A tyrosine stands out from a helix of the target, the only aromatic residue in a site otherwise rich in alanine, methionine and basic side chains. The target is a zinc finger CGNR domain-containing protein from Deinococcus, possibly a single domain of it, and its partner here is a 79-residue minibinder. Nothing below rests on binding measurements: every structure and every effect is predicted.

Target sequence: MKAMVSPTPTSLLQPDAAAELVLSFVNTRPNKLQPEQFDHLQALQQWLVQHQLIGSSDQITETDLEEAKHLRSALVVLLLSHLNDAEMEASELQQATESLQRLTRNHPLVTLISSGDVQLVPHNQGGRAALGRILAAITELVLSGRWNRMKACRNDTCQTAFYDRTRNGAGTFCSQNPCGAMMAMRAYRKRKQEMQQDPGS

Starting binder: MKEISEKDLKEILGDAYDRLAEAMAENASEEDDVFIVEFDYEDKNGNEVFVYAEFDGDILLLTLIKGEEYEMYRLEIEQ

Predicted starting complex, target first:
């Protein structure tokens, strides 16, 4: 038994509300399995209202739409980099990080202090507050120790964002699609077929 | 992904349950390690079903693939 390795607390094996929000946001992106969900301003507004990031009367702009798509794209890169065996070029990760730094300058967070609590909230108001709330959720994930479990599926045609619920933190494929099982099935059946054709091997 | 119980597991796997249960028993001392059980079986209707079961401590993640259809389940294994 490896006495120096403590088990991951059971609470960290489950996504919290911040994880679910960030996963839902990243998973609005198009891939071979789904179309772009943010193809026009109203689509983004409806999504933001559904996730309680803005009020139903709050207005957003084309700048908000552009920034939402840029944030989403940068996040996919970061989530792919969390895979234990990530094969990402350093320049790609650096570009995503720089894009996030530019975005965060436009969406500052402030501390909201009360007698019983401290929260990070957006400085921007109304419709402009939405992306800051997503950034605050990411901050919560880092502080709670969940950030490294936020990943994107290794299957290049999928890249669905997922929360790694494995005890060892080595999850590689999403649970929304059977990407890992499909690869395993093909390998298993190929081995089985080869034994039937050459049983002496 | 569907959350299920061990009673549901027996119903879902049918005849394949014993193969999975044997693998669970053989690896009981490895609850801190991840292991995978994979096999094909033929269901009552003659369909070939691929079973992919990933054990991570007390957690089983189960994927069944039949033709172009699949089901994915998660359950916490009781000791």
């Amino acid at each position: 038994m490896k006495a120096m390795v403590s088990p991951t607390p059971t609470s960290l094996l489950q996504p919290d509300a911040a994880a679910e929000l960030v996963l839902s946001f990243v998973n609005t992106r198009p891939n071979k399995l789904q179309p772009e969900q943010f193809d026009h301003l109203q689509a983004l507004q409806q999504w933001l209202v559904q996730h309680q990031l803005i009020g139903s009367s709050d207005q957003i702009t084309e700048t908000d739409l552009e920034e939402a798509k840029h944030l989403r794209s940068a996040l996919v890169v970061l989530l792919l980099s969390h895979l234990n065996d990530a094969e990402m070029e350093a320049s790609e990760l650096q570009q995503a990080t720089e894009s996030l730094q530019r975005l965060t300058r436009n969406h500052p967070l402030v501390t909201l202090i009360s007698s019983g609590d401290v929260q990070l909230v957006p400085h921007n108001q109304g419709g402009r507050a939405a992306l800051g709330r997503i950034l605050a959720a990411i901050t919560e994930l880092v502080l709670s120790g969940r950030w490294n479990r936020m990943k994107a599926c290794r299957n290049d045609t999928c890249q669905t964002a997922f929360y790694d619920r494995t005890r060892n933190g080595a999850g590689t494929f999403c649970s929304q699609n059977p990407c890992g099982a499909m690869m395993a099935m093909r390998a298993y059946r190929k081995r089985k077929q080869e034994m039937q054709q050459d049983p002496g091997s | 992904m569907k959350e299920i119980s061990e009673k549901d597991l027996k119903e879902i796997l049918g005849d394949a349950y014993d193969r999975l249960a044997e693998a669970m028993a053989e690896n009981a001392s490895e609850e801190d390690d991840v292991f995978i059980v994979e096999f094909d079986y033929e269901d009552k209707n003659g369909n070939e079903v691929f079973v992919y079961a990933e054990f991570d401590g007390d957690i089983l993640l189960l994927t069944l693939i039949k033709g172009e259809e699949y089901e994915m389940y998660r359950l916490e294994i009781e000791q």

That tyrosine is the target's Y188. It shares a helical face with A181, M182, A184, M185, R189 and K192, beside loops bearing R165, T166, R167 and S175 through P178. The binder covers this face with strand residues such as F50, Y52, T63 and I65. All substitutions are in the binder, and all contact partners numbered above 79 are the target's. Each mutant is built on and compared with the baseline, the best design so far.

The binder bearing E48K is predicted to stick to the target less well than the baseline. On the second strand, E48 lies against R189, whereas the lysine only grazes M195 and the binder docks differently. A positive charge is probably unwelcome beside this basic stretch of helix.

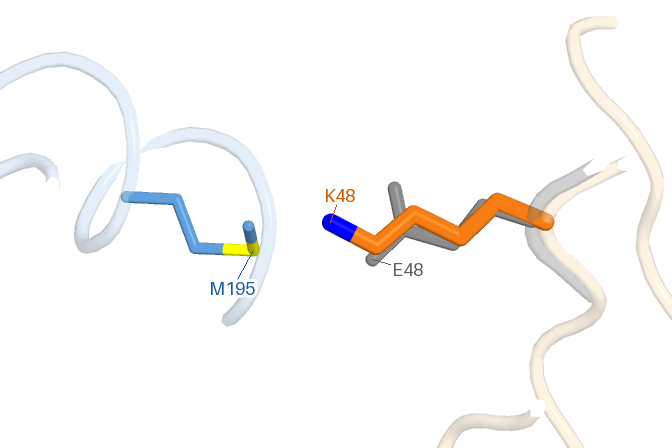
E48K near target M195, with the old binder overlaid on the new arrangement; old side chains are gray, new ones orange and target residues blue. Dashes in these pictures mark polar contacts in a single prediction; the discussion ignores those that don't recur across predictions.

The T63Y variant is expected to lose affinity. T63, on the third strand, rests on A181. Tyrosine keeps that contact and reaches P178, but the binder shifts and its M72 leaves S175. The ring may be too bulky for a spot where the sheet closely approaches the helix.

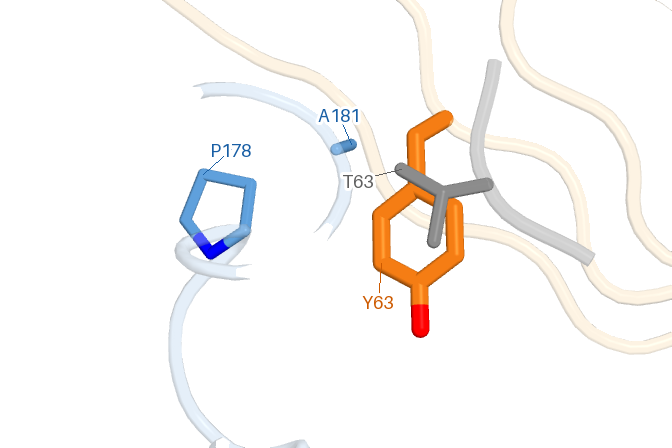
T63Y with target P178 and A181.

Think of R74Q as a large downgrade to predicted binding. R74, on the fourth strand, sits near the like-charged R165, and glutamine makes no lasting contact. The binder moves, M1 and M72 part from S175, and D56 loses its hydrogen bond to the R167 backbone. Removing an apparent repulsion ought to help, and the arginine's own contacts do not explain why it hurts.

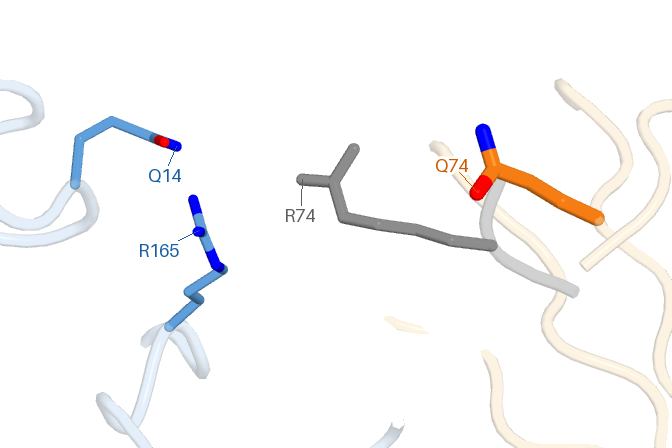
R74Q with target Q14 and R165.

The computed verdict on F50W with T63Y is reduced binding. F50, on the second strand, spans A184, M185 and Y188; tryptophan keeps only Y188 of these and adds R191. Y63 now covers G180 and A184 as well as A181, in a different docking arrangement. The larger rings seem to displace the sheet, though the tryptophan's share is uncertain because T63Y is unfavorable alone.

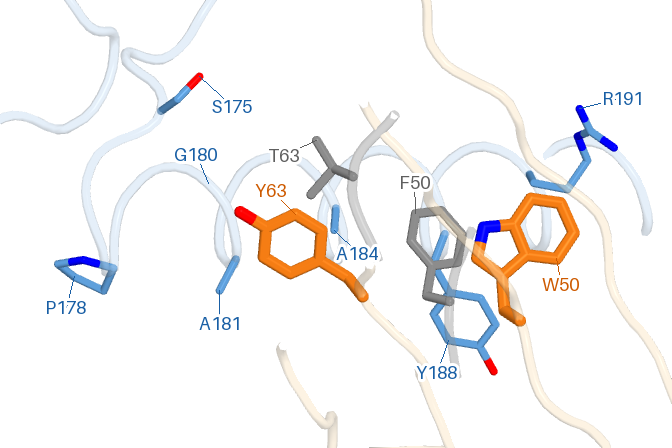
F50W and T63Y amid target S175, P178, G180, A181, A184, Y188 and R191.

With Y52Q, the modelled binder holds the target far less well than the baseline. Y52, on the second strand, lies over A181 and A184, and with glutamine there the binder finds no reliable placement. Alanines leave a shallow nonpolar surface, which a flat ring presumably covers better than a flexible amide.

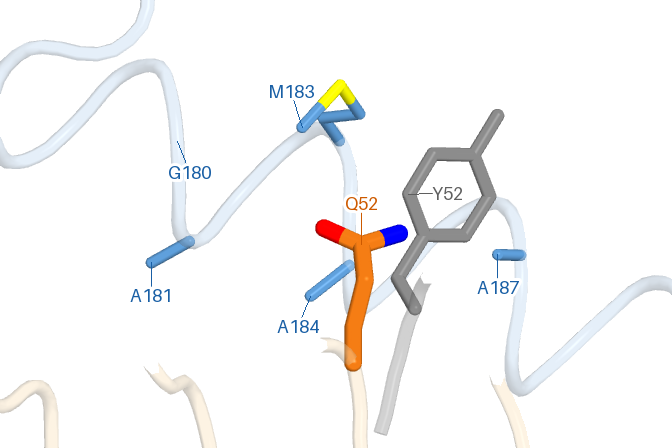
Y52Q with target G180, A181, M183, A184 and A187.

The R74Y variant is predicted to lose much of its affinity. Once the arginine near R165 becomes tyrosine, the complex cannot be modelled with confidence. Both an amide and a ring thus fare badly here. R74 may support the binder's own structure or balance its many acidic residues, but that is conjecture.

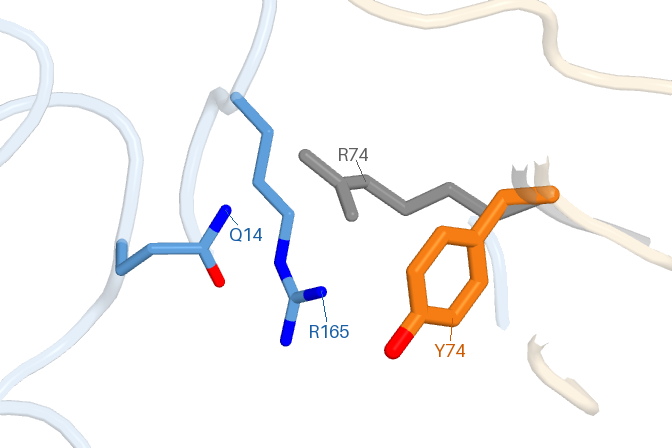
R74Y, overlaid on the earlier design's position, with target Q14 and R165.

E31W with E48Y amounts to a downgrade in computed binding. Loop position 31 has no regular target partner before or after, while Y48 only brushes the R189 that glutamate lay against. The binder shifts, losing the M1 and M72 contacts with S175 and the D56 hydrogen bond to R167. Giving up negative charge near a basic site may be the cost, but the two substitutions cannot be separated.

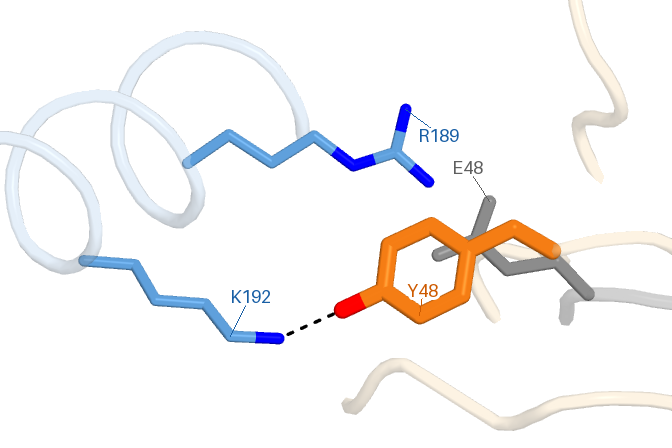
E48Y with target R189 and K192.

For S29P with D40E, the predicted verdict is improved binding. Neither serine nor proline at loop position 29 holds the target. On the first strand, E40 keeps the aspartate's contact with Y188 and its salt bridges to R189 and K192, and the longer chain also lies along R189.

The binder shifts and again loses the M1 and M72 contacts with S175 and the D56 hydrogen bond, but now a loop takes hold of R167. E31 forms a salt bridge to it, D32 makes a backbone hydrogen bond with it, and D33 hydrogen-bonds to its backbone. Proline may stiffen this loop, or glutamate's reach may let the sheet settle differently; neither can be credited alone. This mutant becomes the baseline.

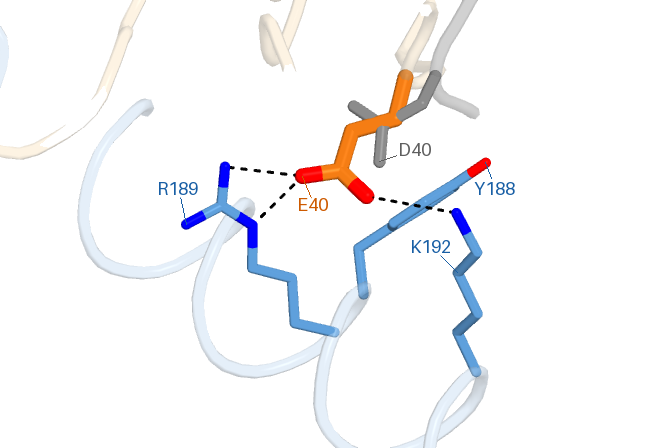
D40E with target Y188, R189 and K192.

The binder carrying D32R and E40D is expected to stick less well than this new baseline. D40 retains its salt bridges but no longer lies along R189. R32 trades the backbone hydrogen bond for a positive charge close to R167, and E31 and D33 also let go of that arginine. Repulsion plausibly pushes the loop away, although the shorter acid may contribute.

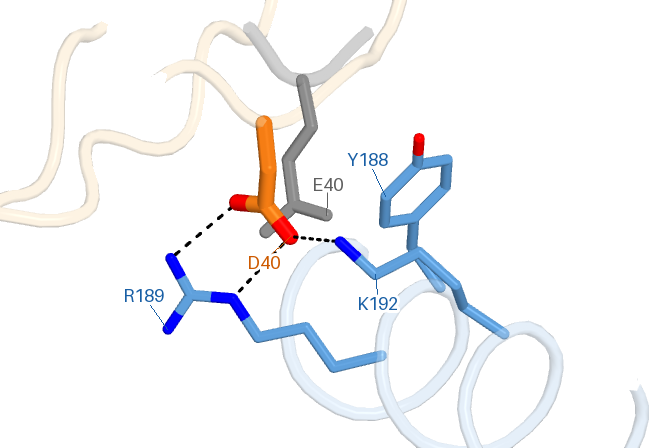
E40D with target Y188, R189 and K192.

The M1Q and E40W variant suffers a large loss of predicted affinity. The first residue has only glancing contacts in either form. W40 touches M185, Y188 and R189 but cannot form the salt bridges to R189 and K192. Elsewhere in the binder, E31 loses R167, V34 loses R165 and E38 loses Y188. The missing charge at position 40 is the likelier cause, suggesting that nonpolar surface is a poor exchange for it.

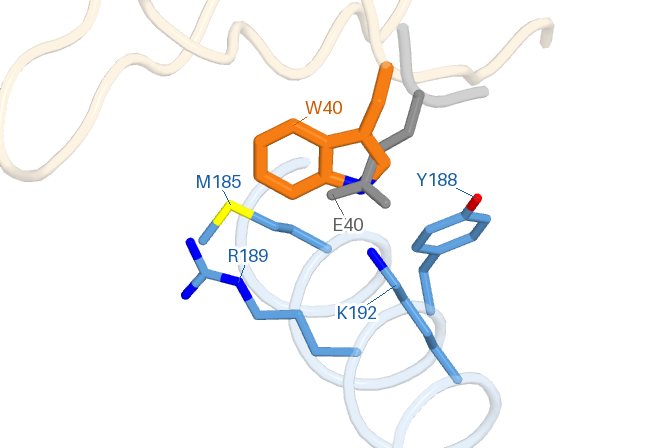
E40W with target M185, Y188, R189 and K192.

Think of E38N as an upgrade to modelled binding. On the first strand, E38 leans on Y188 and pairs with R191, whereas asparagine just skims A184 and Y188. The binder's D56 also stops resting against R165. These losses do not account for the gain, though a shorter, neutral side chain might ease crowding beside Y188. E38N joins the baseline.

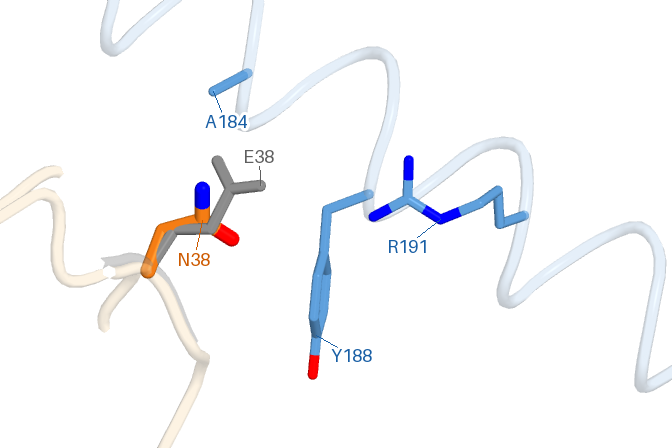
E38N with target A184, Y188 and R191.

The computed verdict on E31F with D56Q is sharply reduced binding. F31 gives up the salt bridge to R167 and finds no other partner. On the second strand, Q56 keeps a hydrogen bond to R165 where aspartate had a salt bridge. D32 loses its bond to R167, and the binder's Y70 leaves M182. Both loop arginines are deprived of their acids, a likely reason for the drop, though the share of each is unknown.

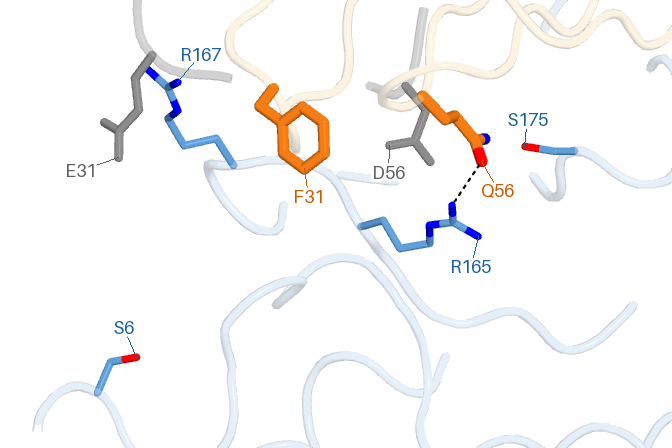
D56Q and E31F with target S6, R165, R167 and S175.

The binder bearing P29E and E31G is predicted to stick far less well than the baseline. Position 29 stays clear of the target, and glycine removes the salt bridge to R167. The D33 hydrogen bond to R167 goes too, along with V34's contact with R165 and E54's hydrogen bond to S175. Removing a proline and adding a glycine could both loosen the loop, compounding the lost charge pair.

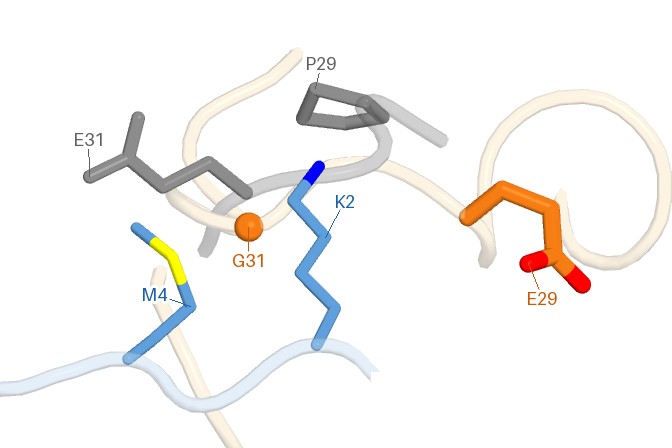
E31G and P29E near target K2 and M4, with the old binder overlaid on the new arrangement.

The variant with E48Y and F50L is expected to lose affinity heavily. In the baseline, E48 pairs with K192 and F50 covers A184, M185 and Y188; the mutant has no dependable docking position. Tyrosine lacks the charge and leucine lacks the broad ring, and either absence could matter.

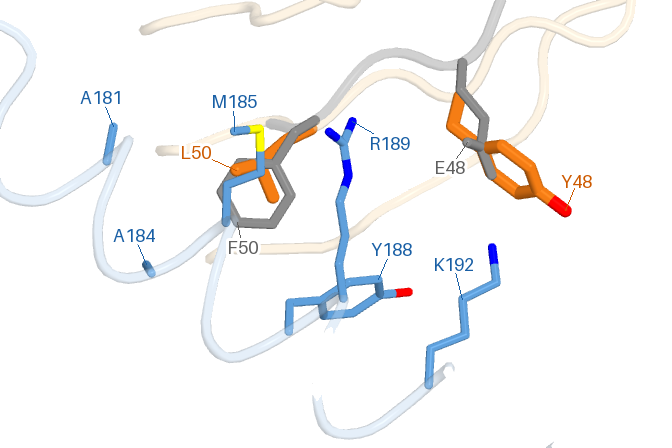
F50L and E48Y, overlaid on the earlier design's position, with target A181, A184, M185, Y188, R189 and K192.

E31Y counts as a large downgrade to predicted binding. Tyrosine breaks the salt bridge to R167 and makes no stable contact of its own. D32 and D33 lose their hydrogen bonds to R167, and V34 leaves R165. D56 picks up T166 and R167, evidently without making up the difference. This lone substitution suggests that E31 anchors the surrounding loop.

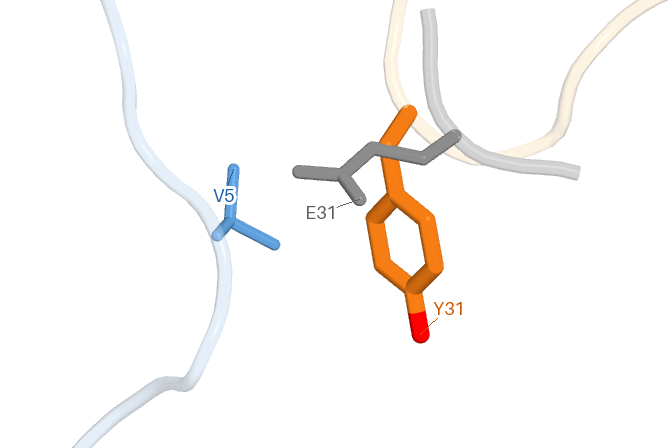
E31Y near target V5, with the old binder overlaid on the new arrangement.

The modelled verdict on E31D is reduced binding. Aspartate preserves the salt bridge to R167, yet D32 loses its backbone hydrogen bond and Y70 loses M182. The milder penalty, compared with tyrosine, suggests that charge does much of the work, while glutamate's length lets the neighbors sit properly.

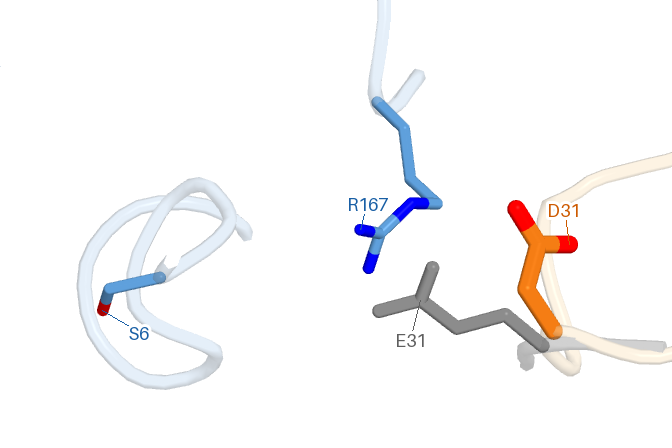
E31D with target S6 and R167.

The best design overall carries S29P, E38N and D40E. It is predicted to bind far better than the starting binder, with a confidently modelled interface.

Final binder: MKEISEKDLKEILGDAYDRLAEAMAENAPEEDDVFIVNFEYEDKNGNEVFVYAEFDGDILLLTLIKGEEYEMYRLEIEQ

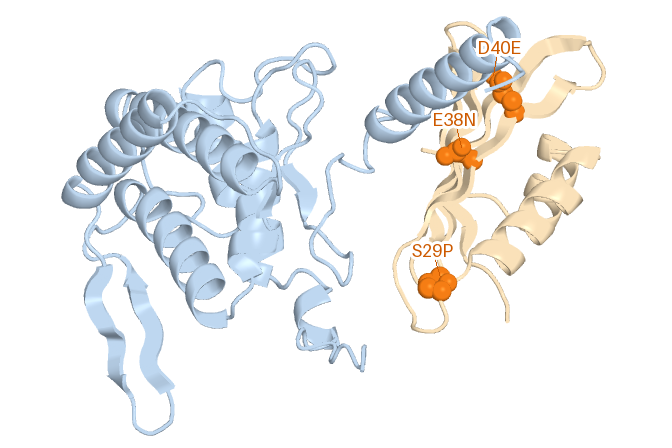
The final complex, with the target in pale blue, the binder in pale orange and side chains that differ from the start as orange spheres.

For this target, the predictions favor a close-fitting nonpolar center with acids at either end. In the center, the binder's F50 and Y52 lay rings over the helical face from G180 to Y188, with small T63 against A181 and I65 on A181, M182 and M185. Y70 and M72 cover the region around P178. A polar amide at 52 or a bulky ring at 63 is disfavored, and neither mutant that alters F50 helps.

At one end, glutamates at binder positions 40 and 48 meet the target's R189 and K192. At the other, the loop following P29 grips R167 through E31, D32 and D33, while V34 and D56 attend to R165 and E54 bonds to S175. Position 31 does best with glutamate's charge and length together. The predictions argue against placing positive or aromatic side chains where these acids meet the basic patches. They also favor asparagine at 38 and arginine at 74, two choices that simple charge matching would miss.